# Antibody swaps against a molecular chaperone from Anaerotruncus sp. AF02-27

Target: MRLSRYEQETIVNFNEADSAATVYTYNGAFKKKLRLLSEQFPSDAKFIREDQHGGVTYSIPKRWIKIRAPRILTEEQRTANAERLKSNLSRVHP

Starting Fv, each chain numbered sequentially: VH: EVQLVQSGAEVKKPGESLKISCQAFGYTTNKGTVEWIRQMPGQGLEWIGLISLSDGLTNYNENFKGQATLSADKSSSTAYLQWSSLKASDTAMYFCARGSLKSRFDWALKYWGQGTMVTVSS VL: DVVMTQTPLSLPVTPGEPASISCTSGQSLYNSLLGNSLHWYLQKPGQSPKLLIYKASNRASGVPDRFSGSGSGTDFTLKISRVEAEDVGVYFCSQTLHFPVTFGQGTKLEIK

Predicted complex (target, then binder):
């Protein structure tokens, strides 16, 4: 039996009382990242379970969960990035 | 249907080690976990831990960490429970179990092995 | 560890009559994703446990409809509407939301 792509969800679950969050995921990139973090930081990131469809459950500290704003470049930053790109292209494609 | 078959009963002396096998037959999967539970005579059930079949990750009950070691061999669909330095109080029926094949993140244990009786006495 | 408390521990029943078993947990077993992570098992004499009810109220495949489960949060009940001789054994509740997984002490159902 195979799960549909809709059923292959990623869910981050936490409350205001506990210090840890639970991550439930079928996403390959998240599974790889969580495993790596659990190896690097075993006292913080912990493997919990895997279901028979390959969905994994991990516990991680709540403080690791971030909502990132998109970067807003200033005109100066846009200009500097454009000059770096032109310089790099000249080195690669003389 | 999944059937879990465990290795036979064992009689041990204190200080000896134990290795129990649990082999899966029927619907084959290389994903999910095998969970281990023990039941001391006349007592309730104690969860020992689990092992992921995908990559061998384990989650142990802290009460048994350092005593129990879980491993698996995907090529033979077999999971193993090892127990070091047995005590008389480790006399118990040891079960392997697996969750439902249908449910996402549903951890009810649908399939159980027949149990392996381990007696530890002097 | 989450303590699971069953009552009664011993349950003699006349065949054909109803039976009810209570299971209470030291912490809520409710999660908005998983629902109530409380399960009931029957261990018949000399056998492995068999799943009866999962997620508080769902009967496992092949379980007769005389078995029903109810409850939420911390308080759960297993009911048998008409006990039959084959229902003899020890009933366990189990929670799987909090780790380690824990079980109630068991309720031994016997025929009077």
């Amino acid at each position: 039996m195979r799960l549909s792509r809709y059923e292959q969800e990623t869910i981050v679950n936490f409350n205001e009382a506990d210090s840890a969050a639970t991550v439930y995921t079928y996403n390959g990139a998240f599974k790889k990242k969580l495993r790596l973090l659990s190896e690097q930081f075993p006292s913080d990131a912990k493997f919990i379970r895997e279901d028979q469809h390959g969905g994994v459950t991990y516990s991680i500290p709540k403080r690791w969960i971030k909502i990132r704003a998109p970067r807003i470049l200033t005109e100066e930053q846009r200009t500097a990035n454009a000059e770096r790109l032109k310089s790099n292209l000249s080195r690669v494609h003389p | 249907e999944v059937q879990l078959v465990q290795s036979g009963a064992e009689v041990k002396k204190p200080g000896e080690s134990l290795k129990i096998s649990c082999q899966a037959f029927g619907y084959t999967t290389n994903k999910g976990t095998v969970e281990w539970i023990r039941q001391m005579p006349g007592q309730g059930l104690e969860w020992i831990g689990l092992i992921s079949l995908s990559d061998g990750l384990t989650n142990y009950n802290e009460n048994f960490k350092g005593q129990a070691t879980l491993s698996a061999d995907k090529s033979s669909s077999t999971a193993y429970l090892q127990w070091s330095s047995l005590k008389a109080s480790d006399t118990a029926m040891y079960f392997c179990a697996r969750g439902s094949l249908k449910s996402r993140f549903d951890w009810a244990l649908k399939y159980w092995g027949q149990g392996t009786m381990v007696t530890v006495s002097s | 560890d989450v303590v699971m408390t069953q009552t009664p521990l011993s349950l003699p029943v006349t065949p054909g009559e109803p039976a009810s078993i209570s299971c209470t947990s030291g912490q809520s077993l409710y999660n908005s994703l998983l629902g109530n992570s409380l399960h009931w098992y029957l261990q018949k004499p000399g056998q492995s446990p068999k799943l009866l009810i999962y997620k508080a109220s769902n009967r496992a495949s092949g379980v007769p409809d005389r078995f029903s489960g109810s409850g939420s949060g911390t308080d759960f009940t297993l009911k048998i509407s008409r006990v039959e001789a084959e229902d003899v054994g020890v009933y366990f509740c189990s929670q799987t939301l909090h780790f380690p997984v824990t079980f109630g002490q068991g309720t031994k159902l016997e025929i009077k």

All structures and effects here are computed, and none has been confirmed by experiment.

## Round 1: heavy S103D

Heavy S103, in CDR-H3, only grazes target D51. Aspartate is predicted to improve binding, and this design becomes the template. D103 merely brushes target Q52, so the benefit may be indirect: heavy R104 now hydrogen-bonds to target Y26, and the heavy L53 backbone to target E50.

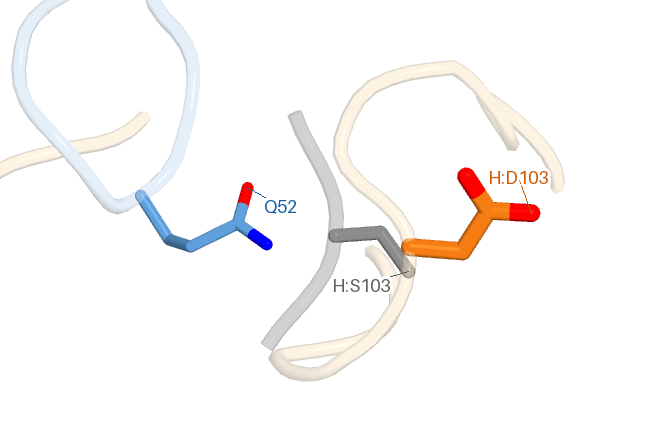
Heavy S103D beside target Q52, with the old side chain gray, the new one orange and target residues blue. Here and below, any dashes link polar atoms that lie close in one sampled model; only those that persist from model to model count as bonds in the text.

## Round 2: heavy L101I

Heavy L101 hydrogen-bonds through its backbone to target Q52. Isoleucine scores below the template. That bond survives, but heavy R104 loses target Y26, perhaps because branching near the backbone shifts the loop.

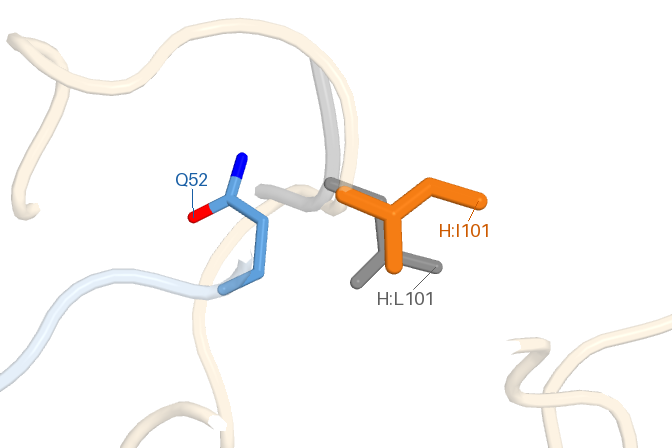
Heavy L101I with target Q52.

## Round 3: heavy D55E

Heavy D55, in CDR-H2, forms a salt bridge with target R35. Glutamate leaves predicted binding about the same and is not kept. The bridge persists, suggesting that either acid can reach the arginine.

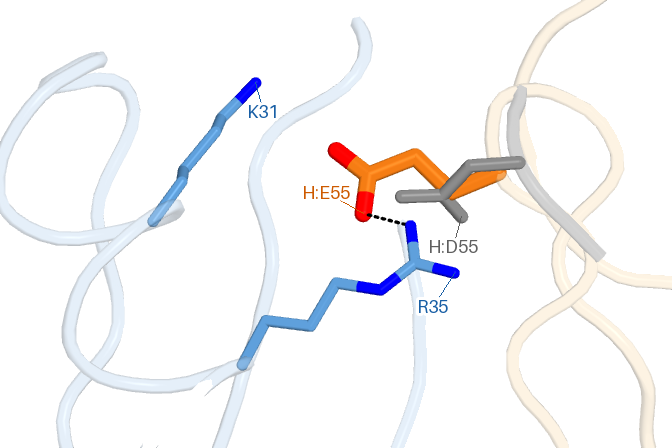
Heavy D55E with target K31 and R35.

## Round 4: heavy L53M/S100L/F105W

The heavy L53 backbone bonds to target E50, heavy S100 skims target Q52, and heavy F105 rests on target Y24. The triple swap is predicted to bind worse. W105 still meets Y24 and L100 stays marginal, while M53 loses the bond to E50. That loss may matter, but no swap can be singled out.

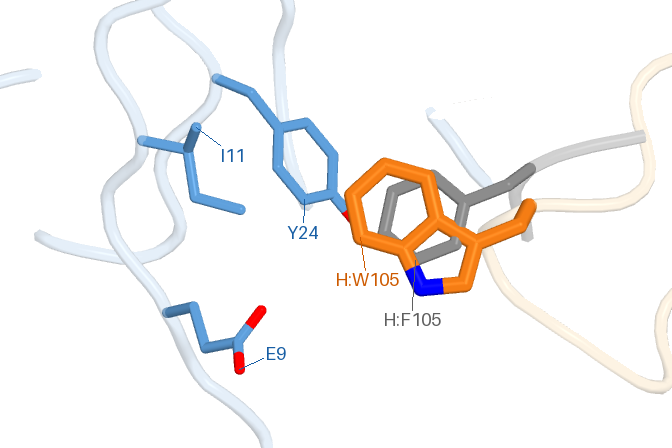
Heavy F105W with target E9, I11 and Y24.

## Round 5: light F99M

Light F99, in CDR-L3, lies against target I48. Methionine scores level with the template, which stays. It covers the same isoleucine, so a nonpolar side chain seems sufficient without the ring.

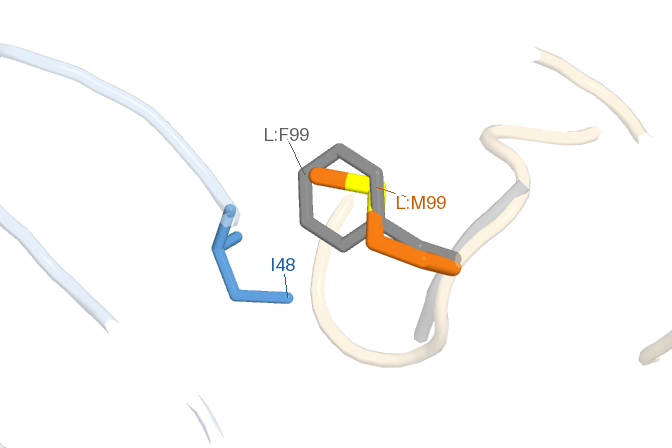
Light F99M with target I48.

## Round 6: heavy L101Y

Tyrosine replaces heavy L101, whose backbone bonds to target Q52. The calculation disfavors it. Y101 leans on Q52 and bonds through its backbone to target H53 instead, while heavy R104 loses its hydrogen bond to target Y26. As with isoleucine, the cost may lie in rearranging the loop.

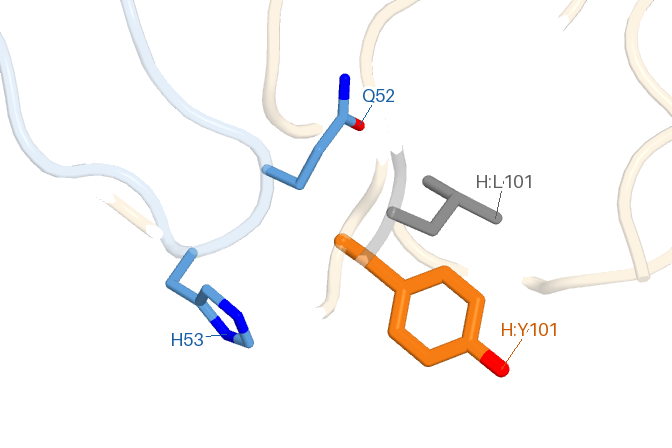
Heavy L101Y with target Q52 and H53.

## Round 7: heavy L50Y/S52G/L57W

In CDR-H2, heavy L50 contacts target R49, heavy S52 target F47 and E50, and heavy L57 target R35 and F47. The combination is predicted to destabilize the complex severely. No reliable pose emerges, so crowding by the two aromatics is only a guess.

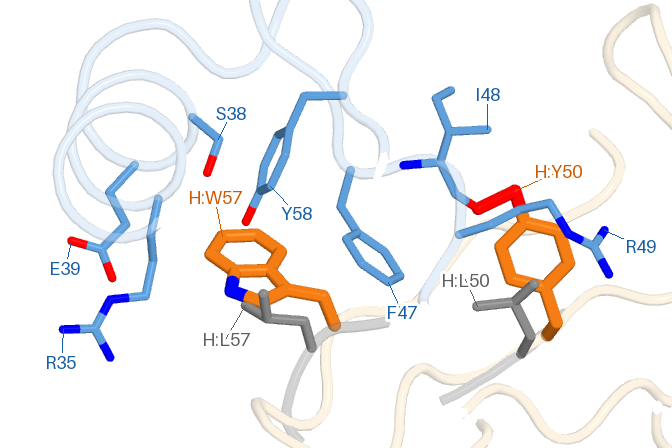
Heavy L57W and L50Y with target R35, S38, E39, F47, I48, R49 and Y58.

## Round 8: heavy S100V

Heavy S100 has only a glancing contact with target Q52. Valine is predicted to impair binding. Its backbone gains a bond to Q52, but the heavy L53–target E50 and heavy R104–target Y26 bonds disappear. Leucine accompanied the same losses, so a larger nonpolar residue may unsettle the neighboring loops.

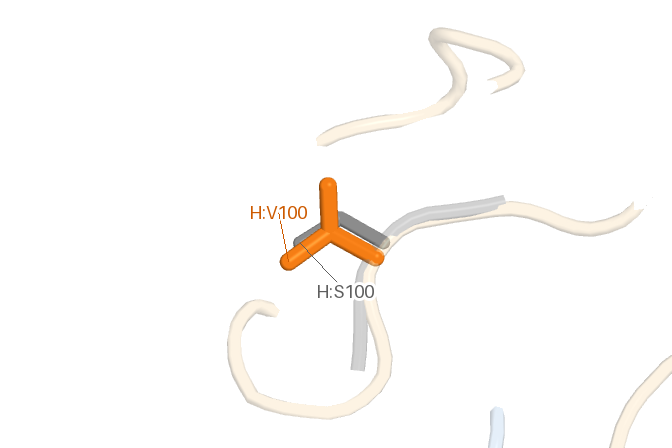
Heavy S100V, with no target residue near enough to draw.

## Round 9: light S32L

Light S32, in CDR-L1, hydrogen-bonds to target N13. With leucine, predicted binding hardly changes, and the template stands. Light L32 finds no lasting partner, and light N31 also releases N13. New packing of light L33 on target Y24 may compensate.

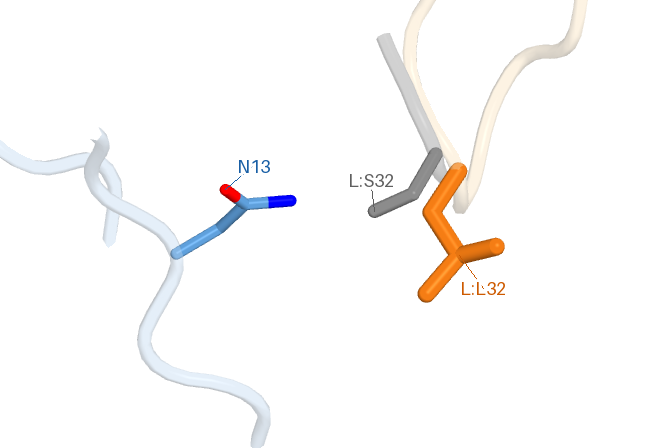
Light S32L with target N13.

## Round 10: heavy T33V/L50T/S54L

Heavy T33 sits against target R49 and E50, heavy L50 against R49, and heavy S54 bonds to E50 through backbone and side chain. This set scores far below the template. V33 adds contact with target F47, but T50 loses R49, and L54 only packs against E50. The heavy G32 backbone loses E50 too. Stripping a carboxylate of hydrogen-bond partners is a likely cost, though the swaps are not separated.

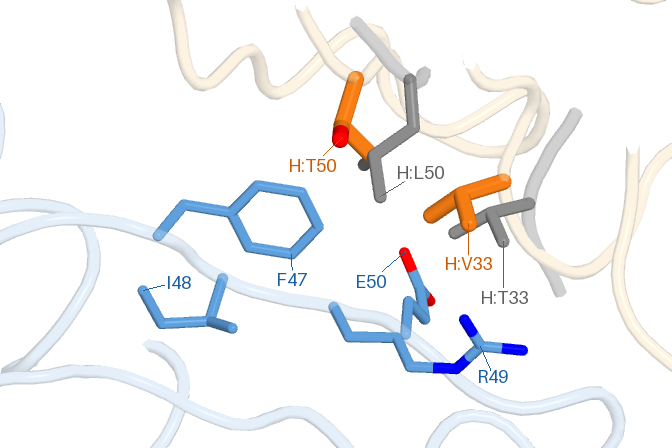
Heavy T33V and L50T with target F47, I48, R49 and E50.

## Round 11: heavy T33P/E35R/D103W

Heavy T33 touches target R49 and E50, heavy E35 pairs with R49, and heavy D103 brushes target Q52. The calculation rates the trio about even with the template, and it is not adopted. The pose shifts: heavy G32 loses its backbone bonds, while heavy Y27, P33 and R35 engage Q52, and W103 makes little contact. One arrangement seems to be traded for a comparable one.

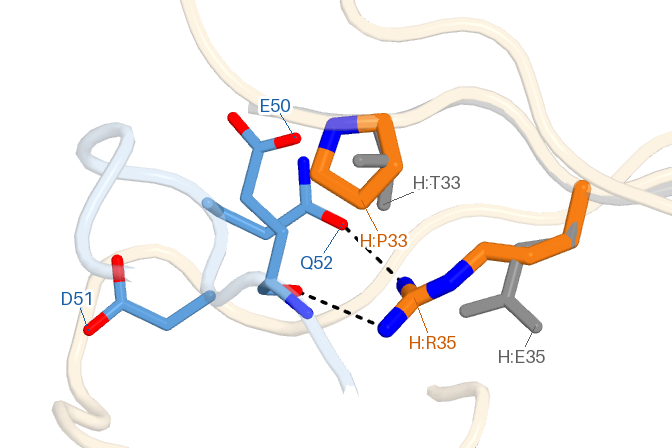
Heavy T33P and E35R with target E50, D51 and Q52, the old binder overlaid on the new pose.

## Round 12: heavy R104G

Heavy R104 bonds to target Y26 and the E7 backbone, forms a salt bridge with target E9, and touches target D51. Glycine is predicted to bind worse. It holds no steady contact, having lost the reach and positive charge that probably suit this acidic patch.

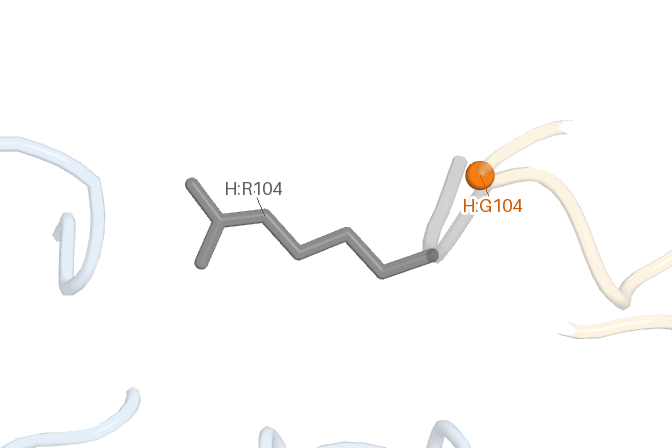
Heavy R104G, the old binder overlaid on the new pose, with no target residue near enough to draw.

## Round 13: heavy T33S/L101I/K102D

Heavy T33 lies on target R49 and E50, the heavy L101 backbone bonds to target Q52, and heavy K102 grazes Q52. Together the swaps are predicted to stabilize the complex, giving a new template. S33 bonds to the E50 backbone through both its hydroxyl and its own backbone, D102 bonds to target H53, and I101 makes little contact.

The new bonds plausibly outweigh losing the heavy E35–target R49 bridge and the heavy R104–target Y26 bond. Since L101I alone was disfavored, it is either a passenger or dependent on its companions.

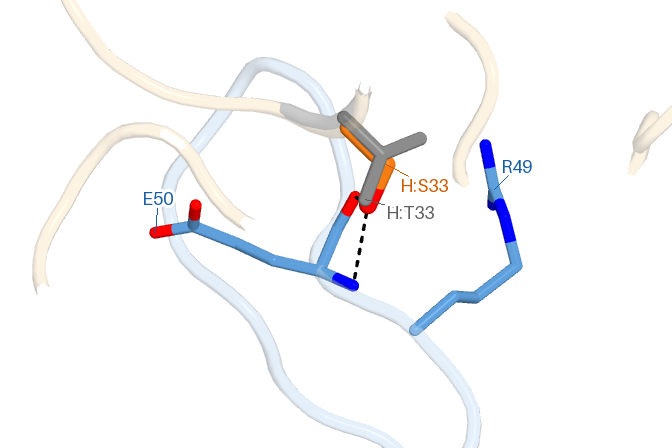
Heavy T33S with target R49 and E50.

## Round 14: heavy G32Y

Heavy G32, in CDR-H1, makes backbone hydrogen bonds with target E50 and D51. Tyrosine is predicted to impair binding greatly. The ring lands on target Q52, but both bonds vanish, as do the backbone bonds from heavy L53 and S54 to E50. Its bulk probably prevents the close approach they need.

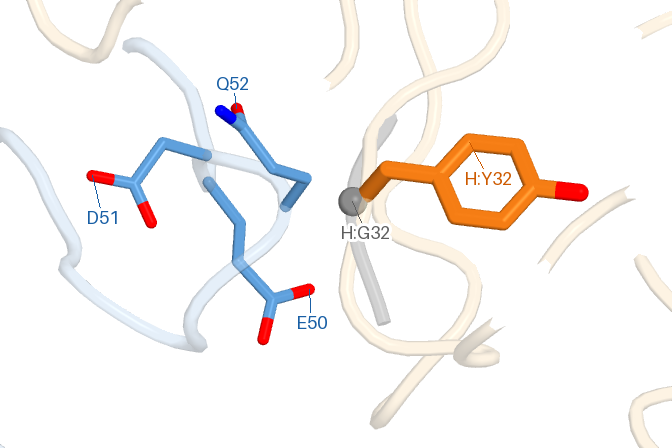
Heavy G32Y with target E50, D51 and Q52.

## Round 15: heavy G32N

Asparagine now replaces heavy G32, the backbone partner of target E50 and D51. It scores below the template. N32 keeps both bonds and packs against D51 and target Q52, while heavy Y27 loses Q52. The contacts do not fully explain the drop; the loop may need a conformation easiest for glycine.

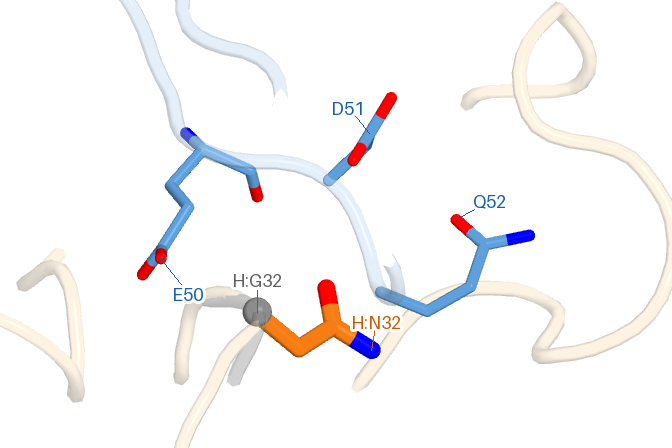
Heavy G32N with target E50, D51 and Q52.

## What the target wants

The best design comes from round 13 and carries heavy T33S/L101I/K102D/S103D. It is predicted to bind far better than the start, with a confidently modelled interface.

Final sequence: VH: EVQLVQSGAEVKKPGESLKISCQAFGYTTNKGSVEWIRQMPGQGLEWIGLISLSDGLTNYNENFKGQATLSADKSSSTAYLQWSSLKASDTAMYFCARGSIDDRFDWALKYWGQGTMVTVSS VL: DVVMTQTPLSLPVTPGEPASISCTSGQSLYNSLLGNSLHWYLQKPGQSPKLLIYKASNRASGVPDRFSGSGSGTDFTLKISRVEAEDVGVYFCSQTLHFPVTFGQGTKLEIK

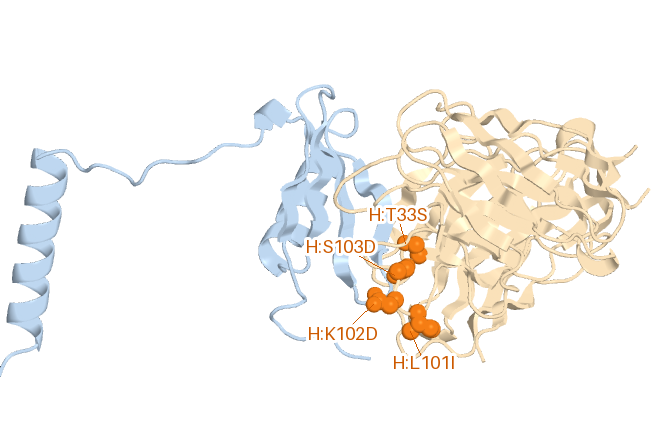
The final complex, target pale blue and binder pale orange, with side chains that differ from the start as orange spheres.

The predictions favor small or polar residues along target F47 to H53. Target E50 is the hub, hydrogen-bonded by heavy G32, S33, S54 and the L53 backbone. Glycine is preferred at heavy 32, and serine fits at heavy 33 and 54. In the final model, heavy D102 bonds to target H53, and heavy D103 forms a salt bridge with target R49.

Around this core, the calculation favors arginine over glycine at heavy 104 and accepts either acid at heavy 55, facing target R35. Nonpolar side chains supply the packing: phenylalanine or methionine at light 99 on target I48, heavy L50 and W107 on target R49, heavy L57 on target F47, and heavy F105 on target Y24. The light-chain bonds to target N13 appear dispensable.

The predictions argue against a side chain at heavy 32, larger nonpolar residues at heavy 100, lone swaps of heavy L101, and combinations that load CDR-H2 with aromatics or take hydrogen bonds away from target E50.